The target is a DUF1878 domain-containing protein from Bacillaceae.

Target sequence: MEDIIKRLEMLEYHQQLLIQMVDKNRHEFDWLIIKNRLTKEETAEFFELCEELNKKYQEQKADGFVFHVPLFQEFEKRLHSKLDCKEVIAACIKQGLYKELMIQLYKNLSN

Starting nanobody, numbered sequentially along the chain: QVQLQESGGGLVQAGGSLRLSCAASGTSDIIPIMGWYRQAPGKQREWVAGIAYPGYTKYADFVKGRFTISRDNAKNTVFLQMNSLKPEDTAVYYCNRLIGATGESNGPWGKGTQVTVSS

In silico complex, binder last:
Amino acid sequence: MEDIIKRLEMLEYHQQLLIQMVDKNRHEFDWLIIKNRLTKEETAEFFELCEELNKKYQEQKADGFVFHVPLFQEFEKRLHSKLDCKEVIAACIKQGLYKELMIQLYKNLSN
Amino acid sequence: QVQLQESGGGLVQAGGSLRLSCAASGTSDIIPIMGWYRQAPGKQREWVAGIAYPGYTKYADFVKGRFTISRDNAKNTVFLQMNSLKPEDTAVYYCNRLIGATGESNGPWGKGTQVTVSS
Repeated sequence: MEDIIKRLEMLEYHQQLLIQMVDKNRHEFDWLIIKNRLTKEETAEFFELCEELNKKYQEQKADGFVFHVPLFQEFEKRLHSKLDCKEVIAACIKQGLYKELMIQLYKNLSN
Repeated sequence: QVQLQESGGGLVQAGGSLRLSCAASGTSDIIPIMGWYRQAPGKQREWVAGIAYPGYTKYADFVKGRFTISRDNAKNTVFLQMNSLKPEDTAVYYCNRLIGATGESNGPWGKGTQVTVSS
């Protein structure tokens, strides 16, 4: 138990040092994972949500009309509480994660 | 459109190993979630393994530690390392994007890569 705690403290210290060394411009979403302490599983759940919504988006796009307000409402409702909706949309666009979908969701943020 | 290309299949003796690859083209975006599926003759397609960026993995129960899914994010490529192969692993293997925790795919399907395990 004490050895595990000491190892965790060392890893947290090393993480803090690595954060100071990182160029965040190419890793905006990764930075949200770190800052908000998402686990690998929670991150996977976020991407599962994005994939579901991206499928809906692609089907609507193929039909010639995208209902971006309902897509945004579902995203906002199902988004993990650790993540801020505006921050995560912007970070995904910058890092190239579901970029087309996130641009559609972004349309709902300007108000 | 994003296109997925499976490769690496072949004929191998029981107990042997193969490494499958799934290369994505038609996008410069990271593809955050990918899975491997298989279909044996006369059976329904079944999920084998999944991986989510940056490296979270899940496996079907029948894998029992024999297969390892991995990814190279820089190349948008996913791998399936298959060890201790059994004749019942004989199938066409496909990669696709996962939808939800159930391992459902986001079709359409590629041609796949044939894996044949002889006894």

All structures and binding outcomes here are computed, not measured.

## Mutant 1: Y56F

Problem: In the nanobody's CDR2, Tyr56 rests against the target's Lys40, Glu41 and Ala44. What happens when Y56F removes its hydroxyl?

Solution: Predicted binding is reduced, and the starting design remains the current lead. The mutant has no reliable pose. The hydroxyl may suit these charged surroundings, although it makes no evident hydrogen bond.

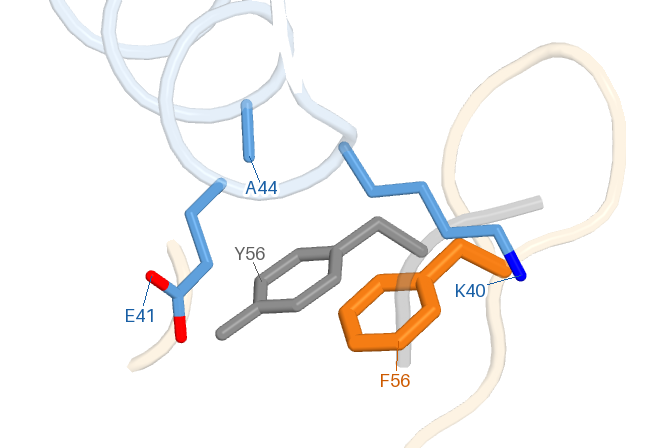
Y56F near target Lys40, Glu41 and Ala44, with the old side chain gray, the new one orange and target residues blue. Each close-up shows one of several predicted models, with close polar atoms joined by dashes; the text counts only contacts that most of the models share.

## Mutant 2: I99R and G103S

Problem: In CDR3, Ile99 lies against the target's Glu52 and Lys55, while Gly103 has no consistent contact. How do I99R and G103S fare together?

Solution: The pair is predicted to weaken binding and is dropped. No dependable pose emerges. Arginine might be repelled by target Lys55, or serine might restrict the loop, but the effects cannot be separated.

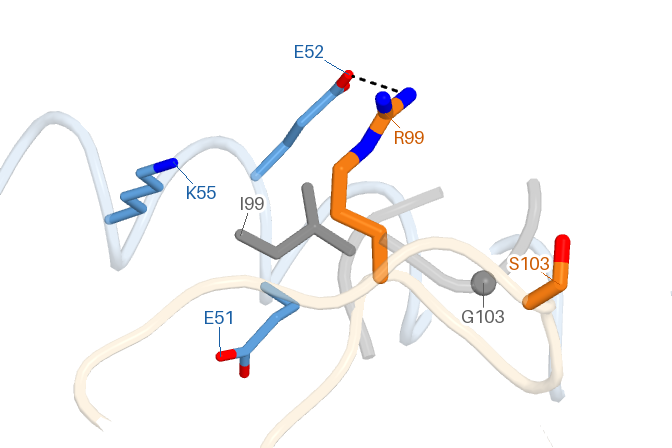
The I99R and G103S mutant near target Glu51, Glu52 and Lys55.

## Mutant 3: I33L

Problem: Ile33 in CDR1 touches the target's Glu48. Does moving the side chain's branch point, with I33L, matter?

Solution: Predicted binding is improved, making this the current lead. Leu33 keeps the Glu48 contact and also reaches target Phe47, while the backbone of nanobody Ala101 gains a hydrogen bond to Glu48. Branching farther from the backbone probably lets leucine fit against the aromatic ring.

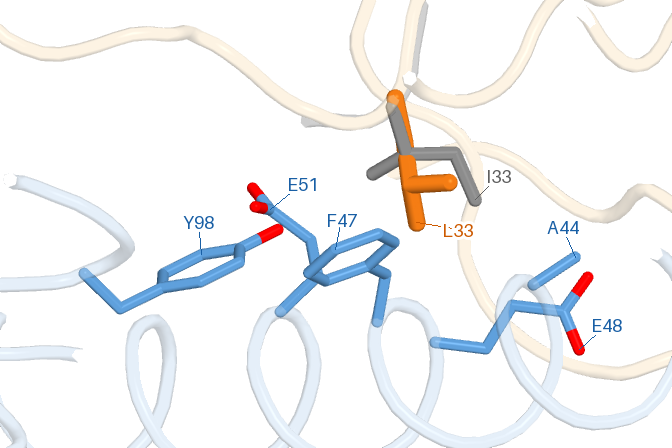
I33L beside target Phe47 and Glu48.

## Mutant 4: L98F

Problem: Leu98 in CDR3 only grazes the target's Glu51. What does the larger ring of L98F do?

Solution: Predicted binding is essentially unchanged, so Leu98 stays. Phe98 packs against Glu51, and nanobody Ile99 reaches target Glu48. However, the nanobody loses Ala101's hydrogen bond and the contacts of Ala52 with target Ala44 and Asn106 with target Lys55. The gains and losses appear to cancel.

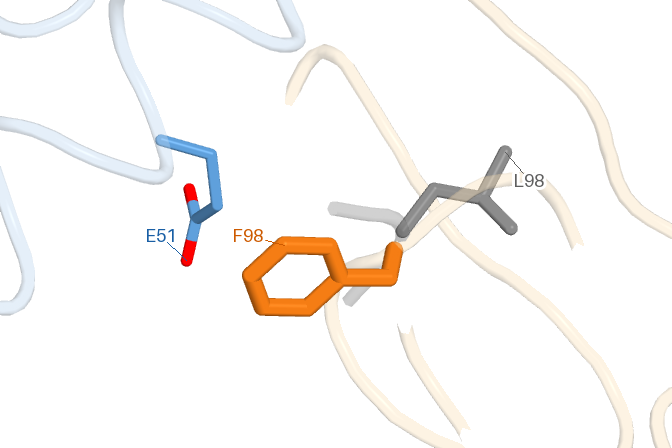
L98F next to target Glu51.

## Mutant 5: P32S and I99K

Problem: Pro32 in CDR1 sits against the target's Phe47 and Tyr98, and in the current lead Ile99 touches target Glu51. What follows from P32S with I99K?

Solution: The combination is computed to be unfavorable and is set aside. Its pose is uncertain. Serine lacks proline's rigidity and nonpolar surface, and lysine puts a flexible charge where a compact hydrophobe was, so either could be responsible.

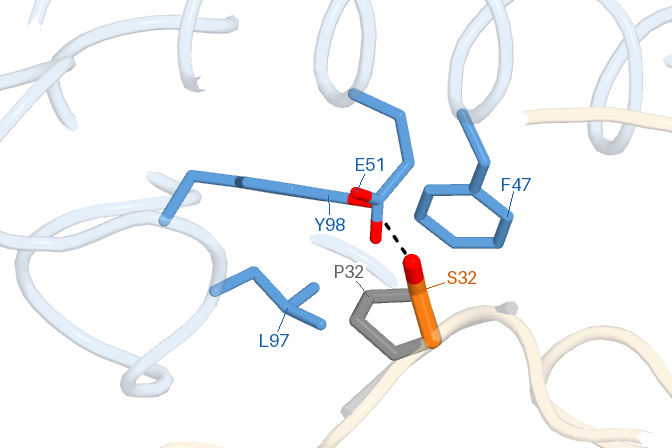
P32S near target Phe47, Leu97 and Tyr98.

## Mutant 6: L33Q

Problem: The nanobody's Leu33 contacts target Phe47 and Glu48. How does the polar amide of L33Q compare?

Solution: There is a large predicted loss, and Leu33 stays. The mutant cannot be placed with confidence. An amide is probably a poor substitute for leucine's hydrocarbon tip against a phenyl ring.

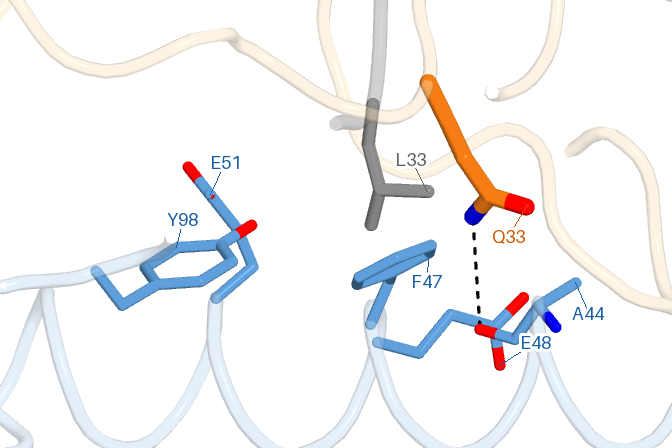
L33Q beside target Phe47 and Glu48.

## Mutant 7: Y53R and R97K

Problem: Tyr53 in CDR2 hydrogen-bonds to the target's Asp30 and Gln95 and packs against Asp30 and Phe47. Arg97 in CDR3 lies against target Glu51 and forms a salt bridge with it. What do Y53R and R97K do together?

Solution: They are predicted to weaken binding sharply and are discarded. No reliable pose remains. Arginine may not reproduce tyrosine's ring packing, and lysine has less reach and fewer hydrogen-bond donors than arginine. Neither replacement is tested alone.

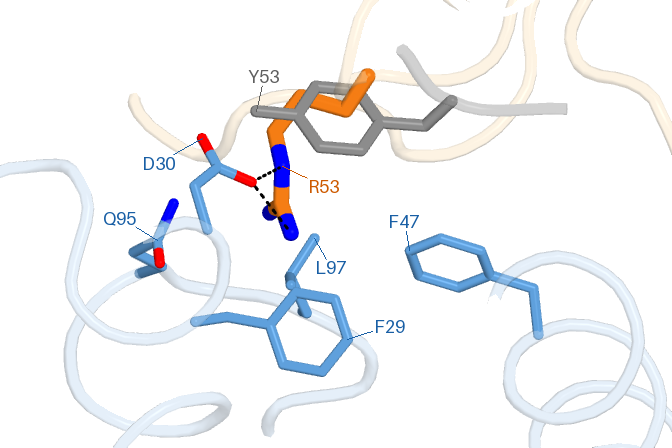
Y53R near target Asp30, Phe47 and Gln95.

## Mutant 8: L33M

Problem: L33M puts an unbranched, nonpolar side chain where the nanobody's Leu33 meets target Phe47 and Glu48. What is the effect?

Solution: Predicted binding is greatly reduced, so the current lead stands. The pose is again uncertain. Leucine outperforms isoleucine, glutamine and methionine here, which suggests that its particular shape matters as well as its hydrophobicity.

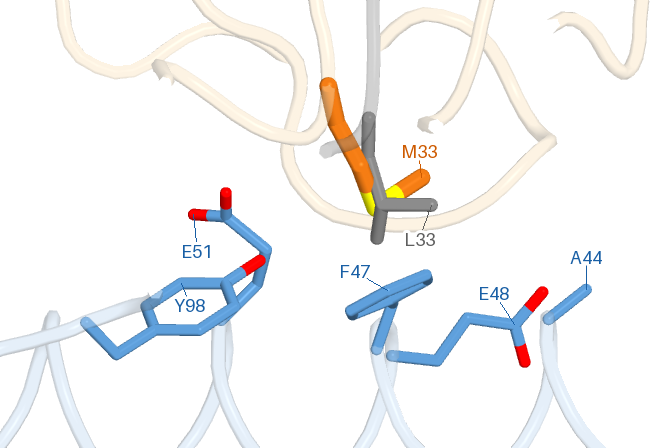
L33M beside target Phe47 and Glu48.

## Mutant 9: A101V

Problem: Ala101 in CDR3 hydrogen-bonds to the target's Glu48 through its backbone. What happens when A101V enlarges the side chain?

Solution: The result is a predicted gain, and this mutant becomes the current lead. Val101 keeps the hydrogen bond, while nanobody Arg97 loses its packing against target Glu51 but retains the salt bridge. No new contact explains the gain, though valine's branching may steady the loop.

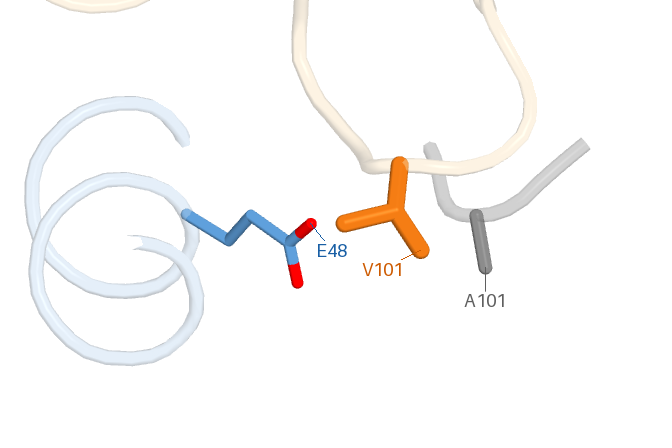
A101V near target Glu48, with the old nanobody laid onto the new pose.

## Mutant 10: P54G

Problem: Pro54 in CDR2 has no stable contact with the target. How does P54G affect the design?

Solution: It is computed to be strongly unfavorable, and Pro54 stays. Gly54 brushes target Lys40 and nanobody Leu33 reaches target Glu51, but two hydrogen bonds disappear: nanobody Asp29 to the backbone of target Lys99, and nanobody Asn106 to Glu51. Proline may hold CDR2 in a shape that seats the whole nanobody.

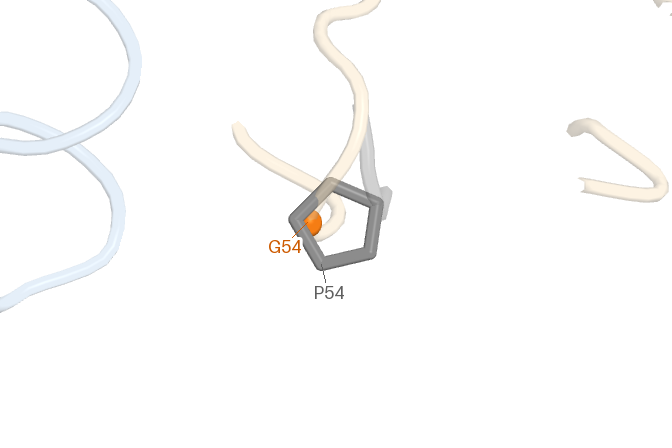
P54G, with no target residue close enough to be drawn.

## Mutant 11: D29Q and Y56F

Problem: Asp29 in CDR1 touches target Gly96 and hydrogen-bonds to the backbone of target Lys99. Tyr56 in CDR2 rests on target Lys40, Glu41 and Ala44. How does D29Q fare with Y56F?

Solution: Predicted binding is reduced, and the pair is not kept. Both new residues preserve the old contacts, but nanobody Ile30 loses its backbone-to-backbone hydrogen bond with target Gly96. This hints at a shift in CDR1.

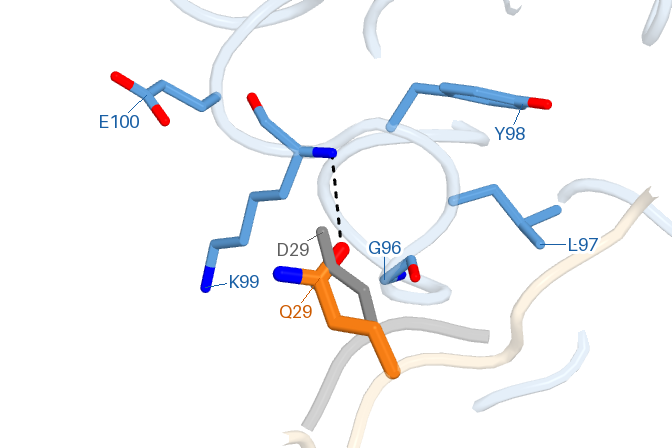
D29Q near target Gly96, Lys99 and Glu100.

## Mutant 12: D29Q

Problem: What does D29Q do alone, given the contacts of nanobody Asp29 with target Gly96 and the Lys99 backbone?

Solution: It too is predicted to weaken binding, so Asp29 stays. Gln29 still touches Gly96, but the hydrogen bond to Lys99 is gone, as is the one from nanobody Ile30 to Gly96. The Ile30 bond is lost in both glutamine mutants, suggesting that aspartate helps align the neighboring backbone.

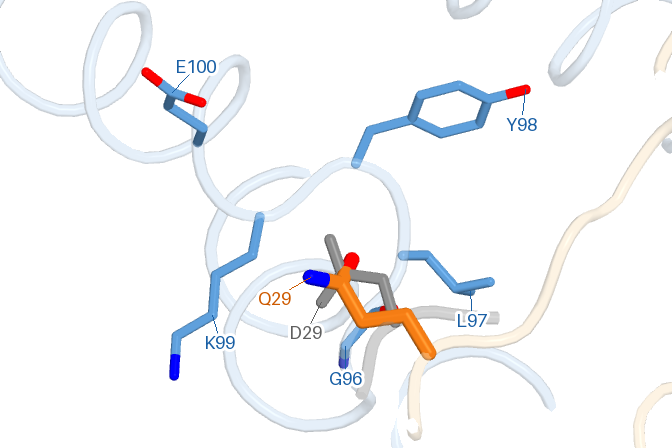
D29Q alone, near target Gly96, Lys99 and Glu100.

## Mutant 13: D29T and L98I

Problem: Nanobody Asp29 meets target Gly96 and Lys99, while Leu98 in CDR3 makes only glancing contact with target Glu51. What comes of D29T with L98I?

Solution: The predicted loss is large, and neither replacement is carried forward. There is no trustworthy pose. Threonine removes a negative charge, and both new side chains branch close to the backbone, so either loop could be disturbed.

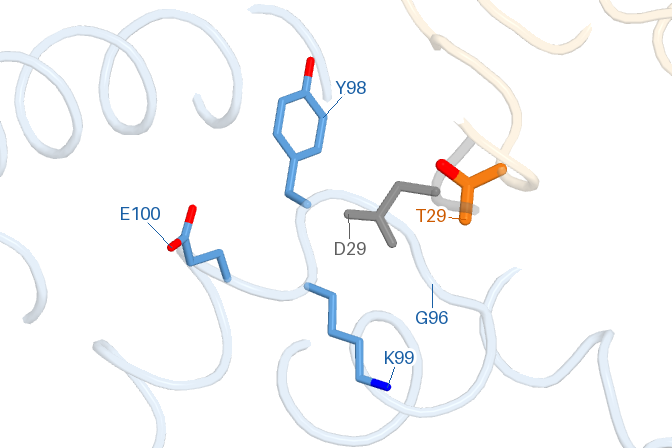
D29T near target Gly96, Lys99 and Glu100.

## Mutant 14: I99Y

Problem: In the current lead, Ile99 of CDR3 packs against the target's Lys55. How does the aromatic replacement I99Y perform?

Solution: Predicted binding is much reduced, and Ile99 stays. Tyr99 touches both Glu52 and Lys55 on the target, but nanobody Ala52 loses contact with target Ala44, and Asn106 loses its hydrogen bond to target Glu51. The bulky ring may displace the nanobody, costing more than it adds.

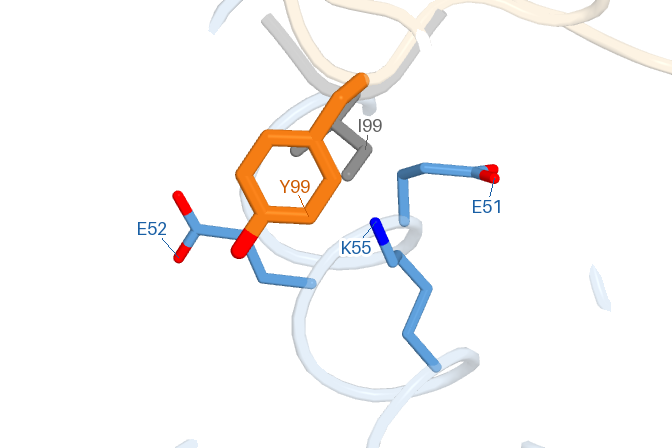
I99Y beside target Glu51, Glu52 and Lys55.

## Mutant 15: Y53H and Y56F

Problem: In CDR2, Tyr53 engages target Asp30, Phe47 and Gln95, and Tyr56 covers target Lys40, Glu41 and Ala44. What happens with Y53H and Y56F?

Solution: The pair is computed to be highly unfavorable and is dropped. Its placement is unreliable. Histidine may be too short to make Tyr53's hydrogen bonds, although Y56F could also contribute.

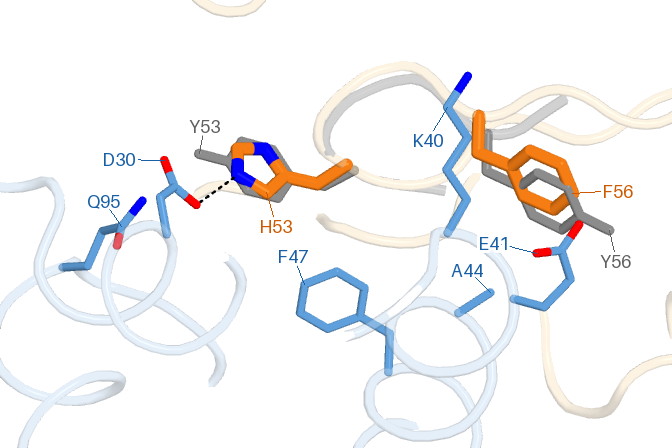
Y53H and Y56F near target Asp30, Lys40, Glu41, Ala44, Phe47 and Gln95.

## Mutant 16: Y56F and G100R

Problem: Nanobody Tyr56 lies on target Lys40, Glu41 and Ala44, while Gly100 in CDR3 scarcely reaches target Glu48. What is the effect of Y56F with G100R?

Solution: The pair is predicted to strengthen binding and becomes the current lead. Phe56 keeps tyrosine's contacts. Arg100 packs against Glu48 and forms a salt bridge with target Glu52, although it also approaches the like-charged target Arg78. The salt bridge is a plausible source of the gain, since Y56F alone was unfavorable in the starting design, but G100R is never tested separately.

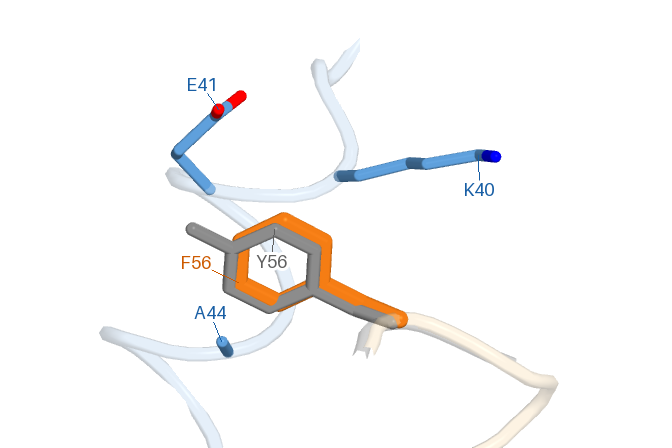
Y56F beside target Lys40, Glu41 and Ala44.

## The final design

The best design carries I33L, Y56F, G100R and A101V. Its predicted binding is far better than that of the starting nanobody, and its modelled interface is moderately confident.

Final sequence: QVQLQESGGGLVQAGGSLRLSCAASGTSDIIPLMGWYRQAPGKQREWVAGIAYPGFTKYADFVKGRFTISRDNAKNTVFLQMNSLKPEDTAVYYCNRLIRVTGESNGPWGKGTQVTVSS

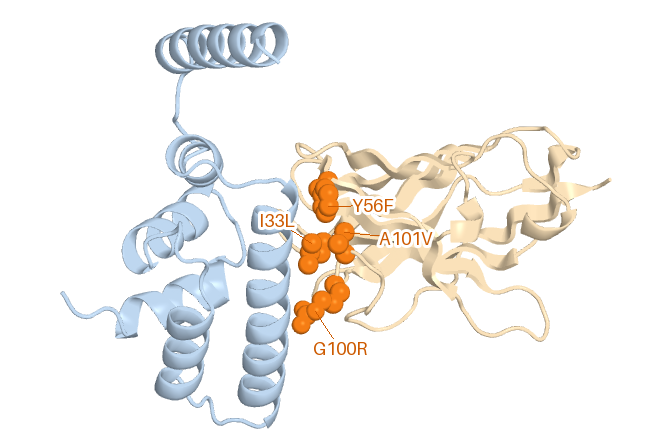
The whole final complex, with the target pale blue, the nanobody pale orange and the side chains that differ from the start as orange spheres.

## What this target wants

Around the target's helical Phe47, the predictions favor nonpolar side chains of the right shape. Leucine does best at nanobody position 33, alongside Pro32 and Tyr53, which also hydrogen-bonds to target Asp30 and Gln95. An aromatic ring at position 56 covers target Lys40, Glu41 and Ala44. At the target's Gly96 loop, the predictions favor keeping nanobody Asp29 and the backbone hydrogen bond of Ile30.

The target's acidic helical face appears to suit well-placed positive charges and hydrogen-bond donors. Nanobody Arg97 and Asn106 engage Glu51, Arg100 pairs with Glu52, and the backbone of Val101 bonds to Glu48.

The predictions argue against glutamine or methionine at nanobody position 33, glutamine at 29, glycine at 54 and tyrosine at 99. Replacing Pro32, Tyr53 or Arg97, or putting a positive charge at 99, also looks risky, although that evidence comes only from paired replacements.